# Mutational analysis of a minibinder against a CBS domain-containing protein

The target is a CBS domain-containing protein from Paenibacillaceae.

Target sequence: MKVRDFMIKDVHTVNENAKVSDILQLFVSKRINGAPVVDEAGRLMGMVSDGDILRYINPSRQTVYDMFSYVFVQQPEELEEALSYKTGTPARKIMKKNAQFVSPDQDLEEALGILAKHHFKKLPVVNADKQVVGVISRGDLLKQIATRLNELNRDTVGS

Starting binder sequence: SPLVKEVDIDEYGFRFHIRIYEVIPNKVHKVIVDLYDLDDPDNDYIVKRMTLYAYKKPYKPKVDLQEIAEEVVEALRDKAKELKKKLRENN

The two are predicted to dock like this:
Amino acid sequence: MKVRDFMIKDVHTVNENAKVSDILQLFVSKRINGAPVVDEAGRLMGMVSDGDILRYINPSRQTVYDMFSYVFVQQPEELEEALSYKTGTPARKIMKKNAQFVSPDQDLEEALGILAKHHFKKLPVVNADKQVVGVISRGDLLKQIATRLNELNRDTVGS
Amino acid sequence: SPLVKEVDIDEYGFRFHIRIYEVIPNKVHKVIVDLYDLDDPDNDYIVKRMTLYAYKKPYKPKVDLQEIAEEVVEALRDKAKELKKKLRENN
């Protein structure tokens, strides 16, 4: 069983220069929670997830600085304040750069091992030219396994 | 609250764009600090915004607005250095 037989080929990617606001719009409109970040040639630059965005926009906490002439009290940041300036940041600045990936010709078991070992929701599939050609998600992969189990059970009972 | 000072101070590899608003004359000022990464050739976006209130210590007879700007930059040194380290790790 090869990665290409289980990957999603209709991949929603993010350009490295896309803004956080554009990523959020993509995630909402396509109902996805992660995407490969690519250059203009479609080559993998990294991965960005809803968790990466949440960690990036997480508002600052209150802090007190007791200095020589003044005491400074840093206010906790409201979410609206964080959004007002952080949503213009390019994807390349918040993405995970050294993202693990697989090839379409790799055995599916290798991709399973990577997903099981790590807390990745998605794994990019990259061709020999480093271009993104697919994605394997944990959820979609488990659905495919369940479908094959149901087919095996049907074949033993009522083929 | 009126804006009473606006200044840039470059430290720790950032531009600190500082706006100071008078809240209570000679006692309390609101300070908005926007950081721009001087090491990023695409530094046309705010990396971090911090809002602070500056309270004059009793031993000082008068507020000095330039001193507020300089002391807030010093106060934020460790936070700026930590942020610079994180930005370098993402390169």

All structures are computed, and every statement about binding is a prediction from a modeled interface score rather than a measurement.

## Variant 1

Binder Thr51 to Asn, Lys62 to Trp and Ile68 to Val are applied to the starting design, the first parent. Strand residue Thr51 pairs with the backbone of target Gln75, Lys62 grazes target Tyr70, and helix residue Ile68 packs against target Tyr70 and Phe72. The variant ranks level with the parent, which is retained. These contacts persist, and an added hydrogen bond from Asn51 to target Glu81 brings no evident benefit.

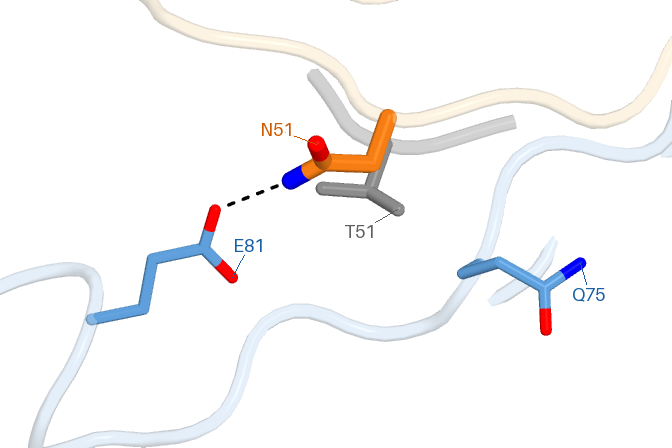
Thr51 to Asn near target Gln75 and Glu81, with the old side chain gray, the new one orange and target residues blue. Only one of the repeated predictions is pictured each time, with dashes for its possible hydrogen bonds; the discussion ignores those that don't recur across predictions.

## Variant 2

The mutations are Ala54 to Pro, in the binding strand against target Phe72, and Glu67 to Leu, at a helix position that hydrogen-bonds to target Ser69 and Tyr70. The pair is predicted to be very harmful. No reliable complex emerges. Proline lacks an amide hydrogen and may distort the strand, although the effect of leucine cannot be separated.

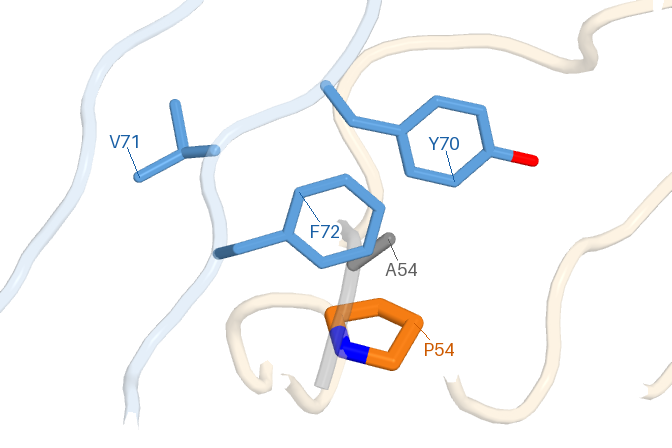
Ala54 to Pro beside target Tyr70, Val71 and Phe72.

## Variant 3

Tyr53 to His joins Leu76 to Met and Lys79 to Asn. Tyr53 pairs with the backbone of target Val73 and rests on Gln75; on the helix, Leu76 packs against target Tyr65 and Lys79 hydrogen-bonds to Tyr65 and Gln74. The score is essentially unchanged. Only the bond to Gln74 disappears, suggesting that it is dispensable.

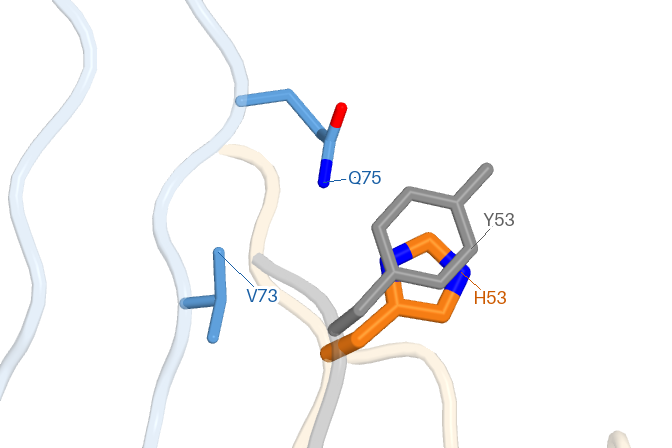
Tyr53 to His with target Val73 and Gln75.

## Variant 4

This variant carries Lys60 to Leu, Asp64 to Gln and Glu71 to Tyr. Loop residues Lys60 and Asp64 both contact target Tyr70, and Lys60 also touches Ser69. From the helix, Glu71 hydrogen-bonds to target Ser69 and the Tyr70 backbone and packs against Phe72. The variant ranks worse, and its placement on the target is uncertain. A bulky ring may be unable to reproduce the carboxylate's bonds, but either loop mutation could contribute.

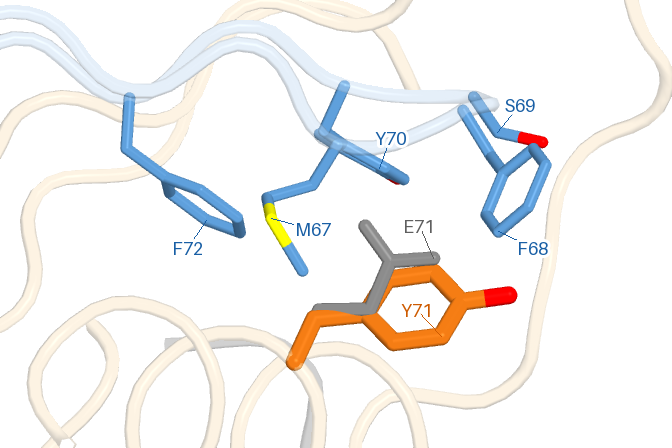
Glu71 to Tyr near target Met67, Phe68, Ser69, Tyr70 and Phe72.

## Variant 5

Lys57 to Leu is combined with Glu67 to Arg and Ala75 to Lys. Lys57 forms a salt bridge with target Asp66 and lies along Met67 to Val71, making hydrogen bonds to the backbone. Glu67 bonds to target Ser69 and Tyr70, and helix residue Ala75 sits against target Tyr65 and Met67. By the score, the result is far inferior. The model finds no dependable binding mode, plausibly because leucine cannot form the salt bridge or lysine crowds the alanine's site.

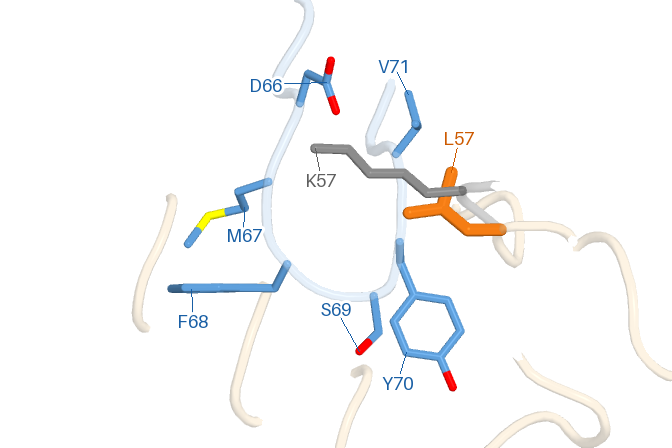
Lys57 to Leu along target Asp66 through Val71.

## Variant 6

Ala75 to His alters the contact with target Tyr65 and Met67, while Asn91 to Glu changes the terminal residue, which only brushes target Lys97. Together they are predicted to be harmful, leaving the pose unresolved. Because Asn91 is peripheral, crowding at position 75 is the likelier cause.

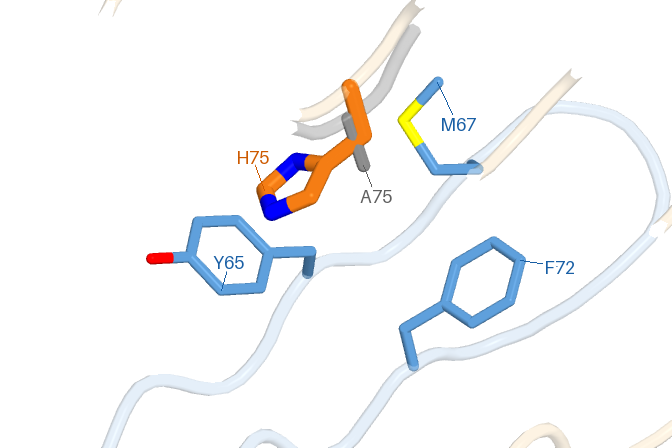
Ala75 to His beside target Tyr65, Met67 and Phe72.

## Variant 7

The mutations are Leu52 to Ile, Ala54 to Thr and Lys79 to Ser. Strand residue Leu52 and helix residue Lys79 both contact target Tyr65 and Gln74, and Ala54 touches target Phe72. The set is predicted to be harmless but no improvement. Ile52 trades Tyr65 for Phe72, Thr54 adds packing on Tyr70, and Ser79 makes no hydrogen bond to the target. Beta-branched residues suit strands, which may explain why threonine is tolerated where proline appears not to be.

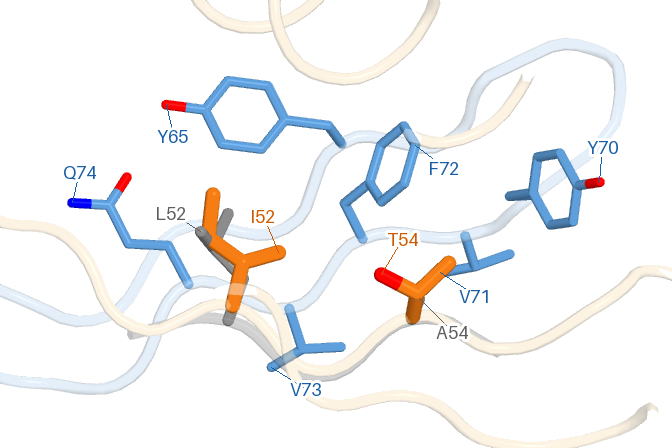
Leu52 to Ile and Ala54 to Thr with target Tyr65 and Tyr70 through Gln74.

## Variant 8

Leu52 to Asn accompanies Glu74 to Leu. Leu52 packs against target Tyr65 and Gln74, and helix residue Glu74 against target Met67. The ranking holds steady. Leu74 keeps the Met67 contact, while both Asn52 and binder Lys79 lose their contacts with Tyr65. Neither mutated position appears to require its original polarity.

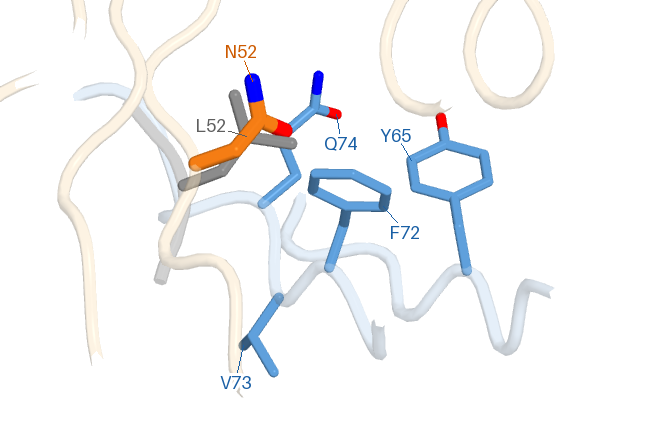
Leu52 to Asn near target Tyr65, Phe72, Val73 and Gln74.

## Variant 9

Lys57 to Glu, Glu71 to Tyr and Asn91 to Glu affect, respectively, the salt bridge to target Asp66, the bonds to target Ser69 and Tyr70, and a faint contact with target Lys97. The variant is inferior by the score and cannot be positioned with confidence. Glu57 would be expected to repel Asp66, but the other mutations also occur in earlier unfavorable variants, so the cause remains open.

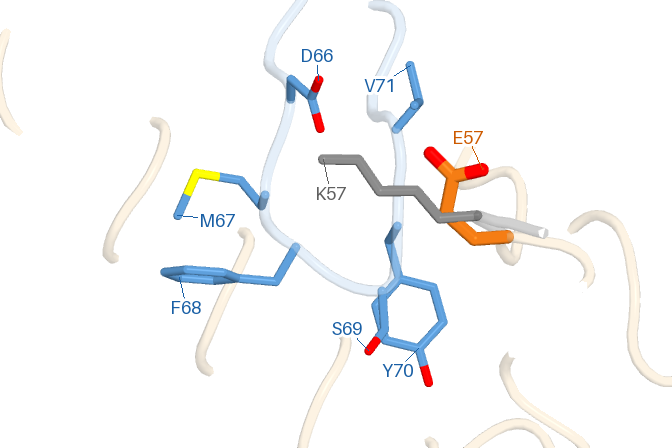
Lys57 to Glu beside target Asp66 through Val71.

## Variant 10

Leu52 to Phe is tested with Tyr59 to Gly and Leu83 to Ile. Leu52 touches target Tyr65 and Gln74, loop residue Tyr59 packs against target Phe68 and bonds to its backbone, and Leu83 has no stable target contact. The variant ranks alongside the parent. Phe52 extends to target Phe72 and Val73, whereas Gly59 leaves the interface and binder Lys79 loses its hydrogen bonds. Gains and losses may cancel, or all may be minor.

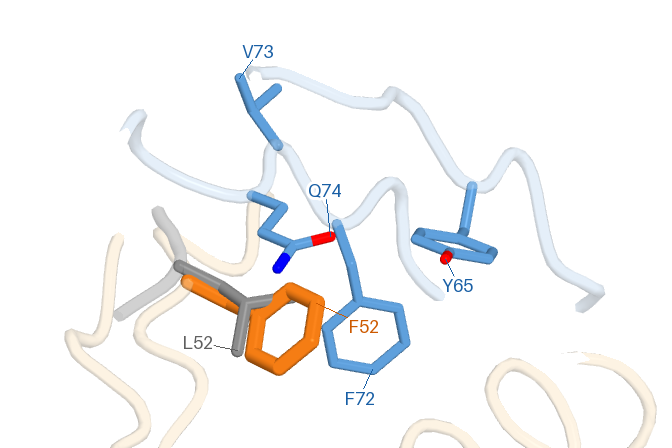
Leu52 to Phe with target Tyr65, Phe72, Val73 and Gln74.

## Variant 11

Met50 to Phe and Tyr53 to Glu both lie in the binding strand, where Met50 touches target Gln74 and Tyr53 contacts target Val73 and Gln75. The predicted effect is neutral. Phe50 still packs on Gln74; Glu53 loses the Gln75 packing but remains paired with Val73. At position 53, the backbone probably matters more than the side chain.

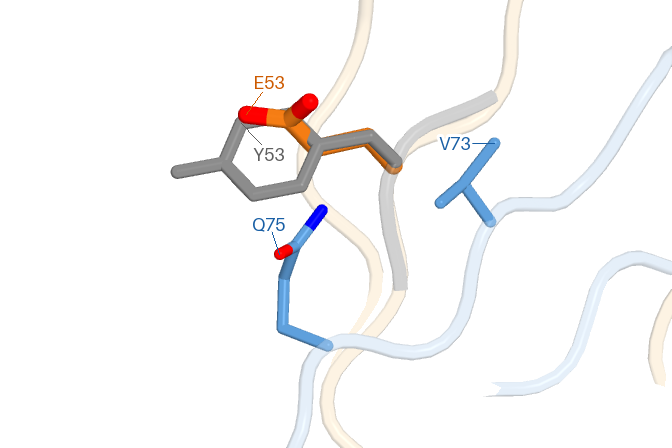
Tyr53 to Glu near target Val73 and Gln75.

## Variant 12

Tyr59 to Trp changes the contact with target Phe68, and Ala75 to Glu that with target Tyr65 and Met67. The combination ranks worse and yields no trustworthy pose. Lysine, histidine and glutamate at position 75 all accompany losses, pointing to limited room rather than a charge preference, though tryptophan may also interfere.

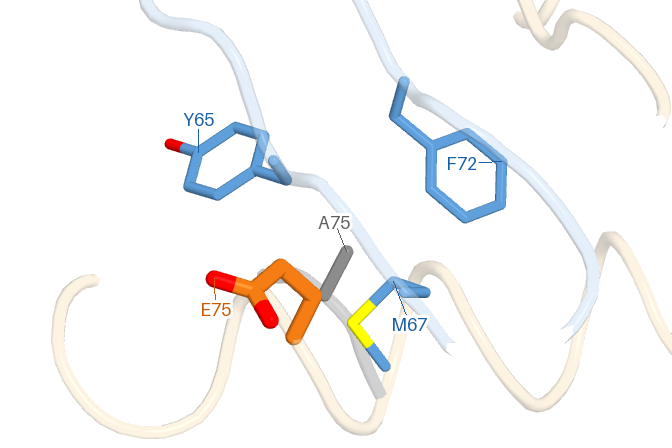
Ala75 to Glu with target Tyr65, Met67 and Phe72.

## Variant 13

The mutations are Lys48 to Gln and Val72 to Leu. Strand residue Lys48 hydrogen-bonds to target Ser60 but lies near the like-charged target Lys86; helix residue Val72 packs against target Phe72. This variant is superior by the score and becomes the parent. Gln48 keeps the Ser60 bond and adds one to target Tyr85, while Leu72 stays on Phe72. Relief of repulsion and fuller hydrophobic packing are both plausible explanations.

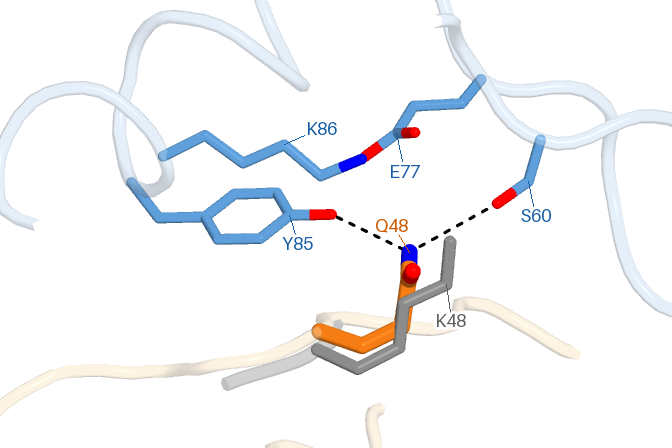
Lys48 to Gln among target Ser60, Glu77, Tyr85 and Lys86.

## Variant 14

Ile9 to Ser, Tyr59 to His and Lys84 to Leu are introduced together. Only Tyr59 steadily contacts the target, packing against and hydrogen-bonding to Phe68 and Ser69 in this parent. The mutations are predicted to be helpful and are carried forward. His59 retains only the Phe68 contacts, and Ser9 and Leu84 remain off the interface. Binder Asn90 gains backbone pairing with target Lys97, but the contacts offer no clear explanation.

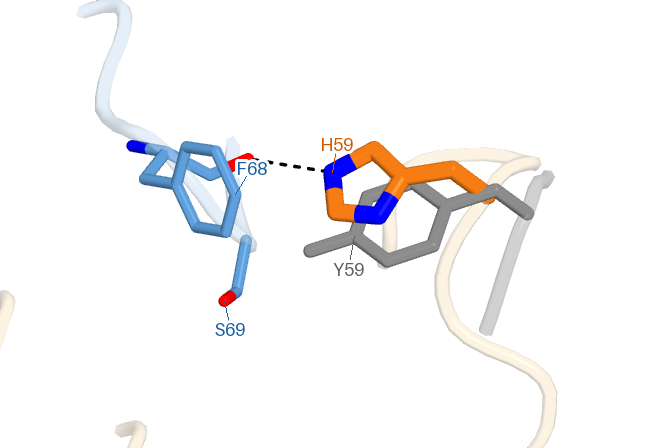
Tyr59 to His beside target Phe68 and Ser69.

## Variant 15

Asp37 to Glu is combined with Glu74 to Gln and Leu76 to Phe. Asp37, on another strand, forms a salt bridge with target Lys93, while Glu74 and Leu76 pack against target Met67 and Tyr65, respectively. The score scarcely moves, and the parent stands. Each replacement preserves its contact, probably because it keeps the relevant charge, length or hydrophobicity.

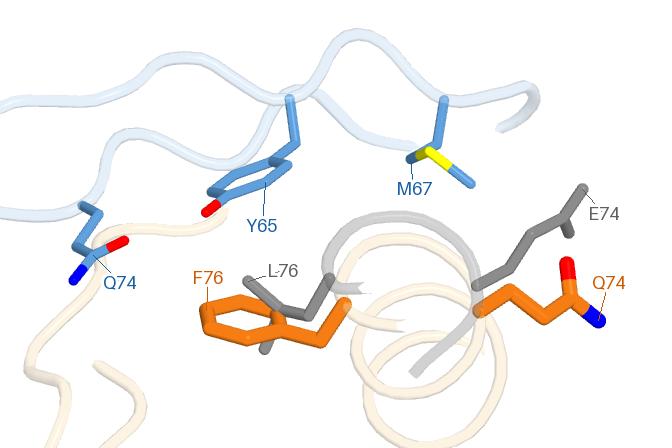
Leu76 to Phe and Glu74 to Gln near target Tyr65, Met67 and Gln74.

## Variant 16

The mutations are Arg49 to Met and Glu67 to Thr. Strand residue Arg49 packs against target Tyr85 and bonds to it through the backbone; Glu67 bonds to target Ser69 and Tyr70. The variant ranks neither better nor worse. Met49 keeps the Tyr85 contacts, which evidently need no charge. Thr67 gives up the hydrogen bonds, so their loss alone is unlikely to explain variants 2 and 5.

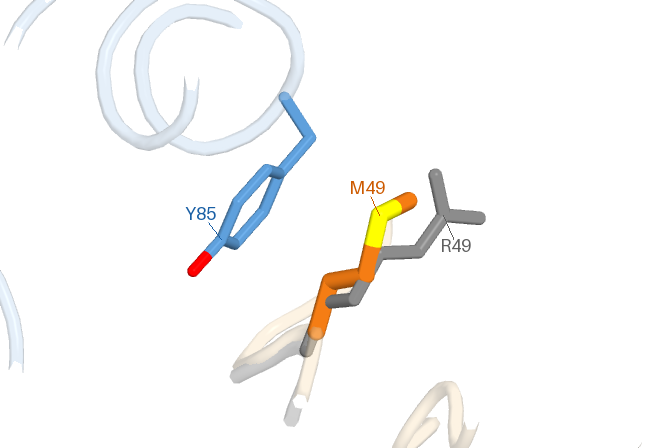
Arg49 to Met against target Tyr85.

## Variant 17

Tyr36 to Arg, Asp42 to Ser and Leu83 to Ile involve a strand, a loop and the helix, at positions without stable target contacts in this parent. The variant ranks better and is adopted. Ser42 merely grazes target Arg92, and the other replacements stay off the interface, so the contacts leave the gain unexplained. Ile83 also appeared in the neutral variant 10.

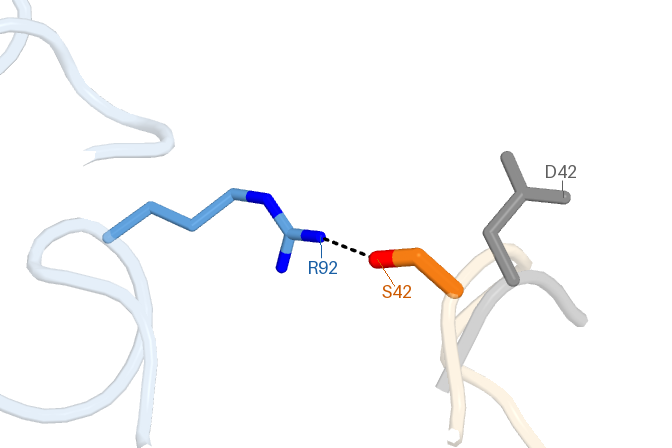
Asp42 to Ser near target Arg92.

## Variant 18

Asp40 to Glu is tested with Lys60 to Asn and Lys79 to Leu. Loop residue Asp40 forms salt bridges with target Arg92 and Lys93, Lys60 packs on target Ser69, and Lys79 bonds to target Gln74. The set is predicted to be strongly harmful and is discarded. Glu40 keeps the salt bridges, Asn60 bonds to target Tyr70, Leu79 hardly reaches the target, and binder Gln48 loses its bond to target Ser60. These modest shifts do not account for so large a drop, particularly as the Gln74 bond was expendable earlier.

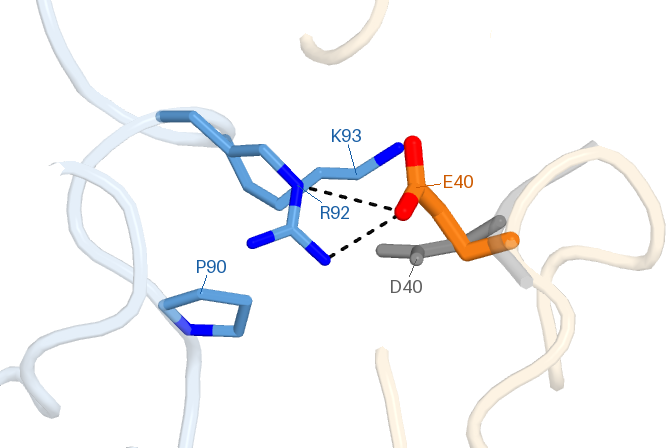
Asp40 to Glu with target Pro90, Arg92 and Lys93.

## Final design

Variant 17 is the best design, ranking far above the start with a confidently predicted interface. It carries Ile9 to Ser, Tyr36 to Arg, Asp42 to Ser, Lys48 to Gln, Tyr59 to His, Val72 to Leu, Leu83 to Ile and Lys84 to Leu.

Final binder sequence: SPLVKEVDSDEYGFRFHIRIYEVIPNKVHKVIVDLRDLDDPSNDYIVQRMTLYAYKKPHKPKVDLQEIAEELVEALRDKAKEILKKLRENN

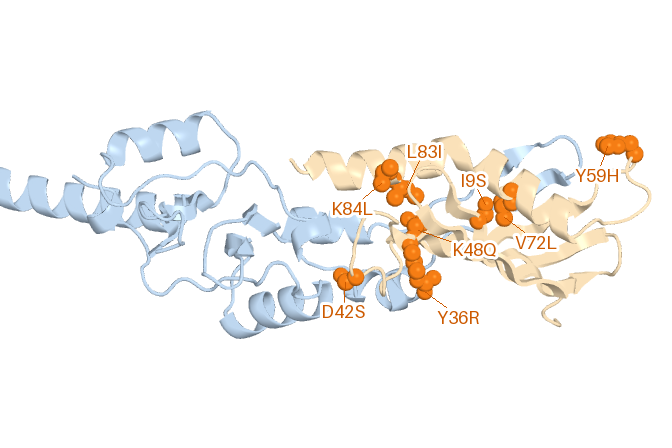
The final complex, with the target pale blue, the binder pale orange and side chains that differ from the start as orange spheres.

## What the predictions favor

The predictions favor a regular strand whose positions 51, 53 and 55 pair with target Gln75, Val73 and Val71. Side chains at binder positions 49 to 53 are fairly flexible, but proline at 54 is best avoided.

Around target Asp66 to Phe72, they favor keeping binder Lys57 for its salt bridge and Glu71 for its hydrogen bonds. On the helix, hydrophobic residues at 68, 72 and 76 cover target Tyr70, Phe72 and Tyr65, with a small alanine at 75. Near the target's basic residues, neutral glutamine suits position 48 beside Lys86, and acids at 37 and 40 complement Lys93 and Arg92.

Large side chains at 75, tyrosine at 71 and replacement of Lys57 or Lys60 occur only in variants that rank worse. Because every variant combines mutations, these preferences remain inferences.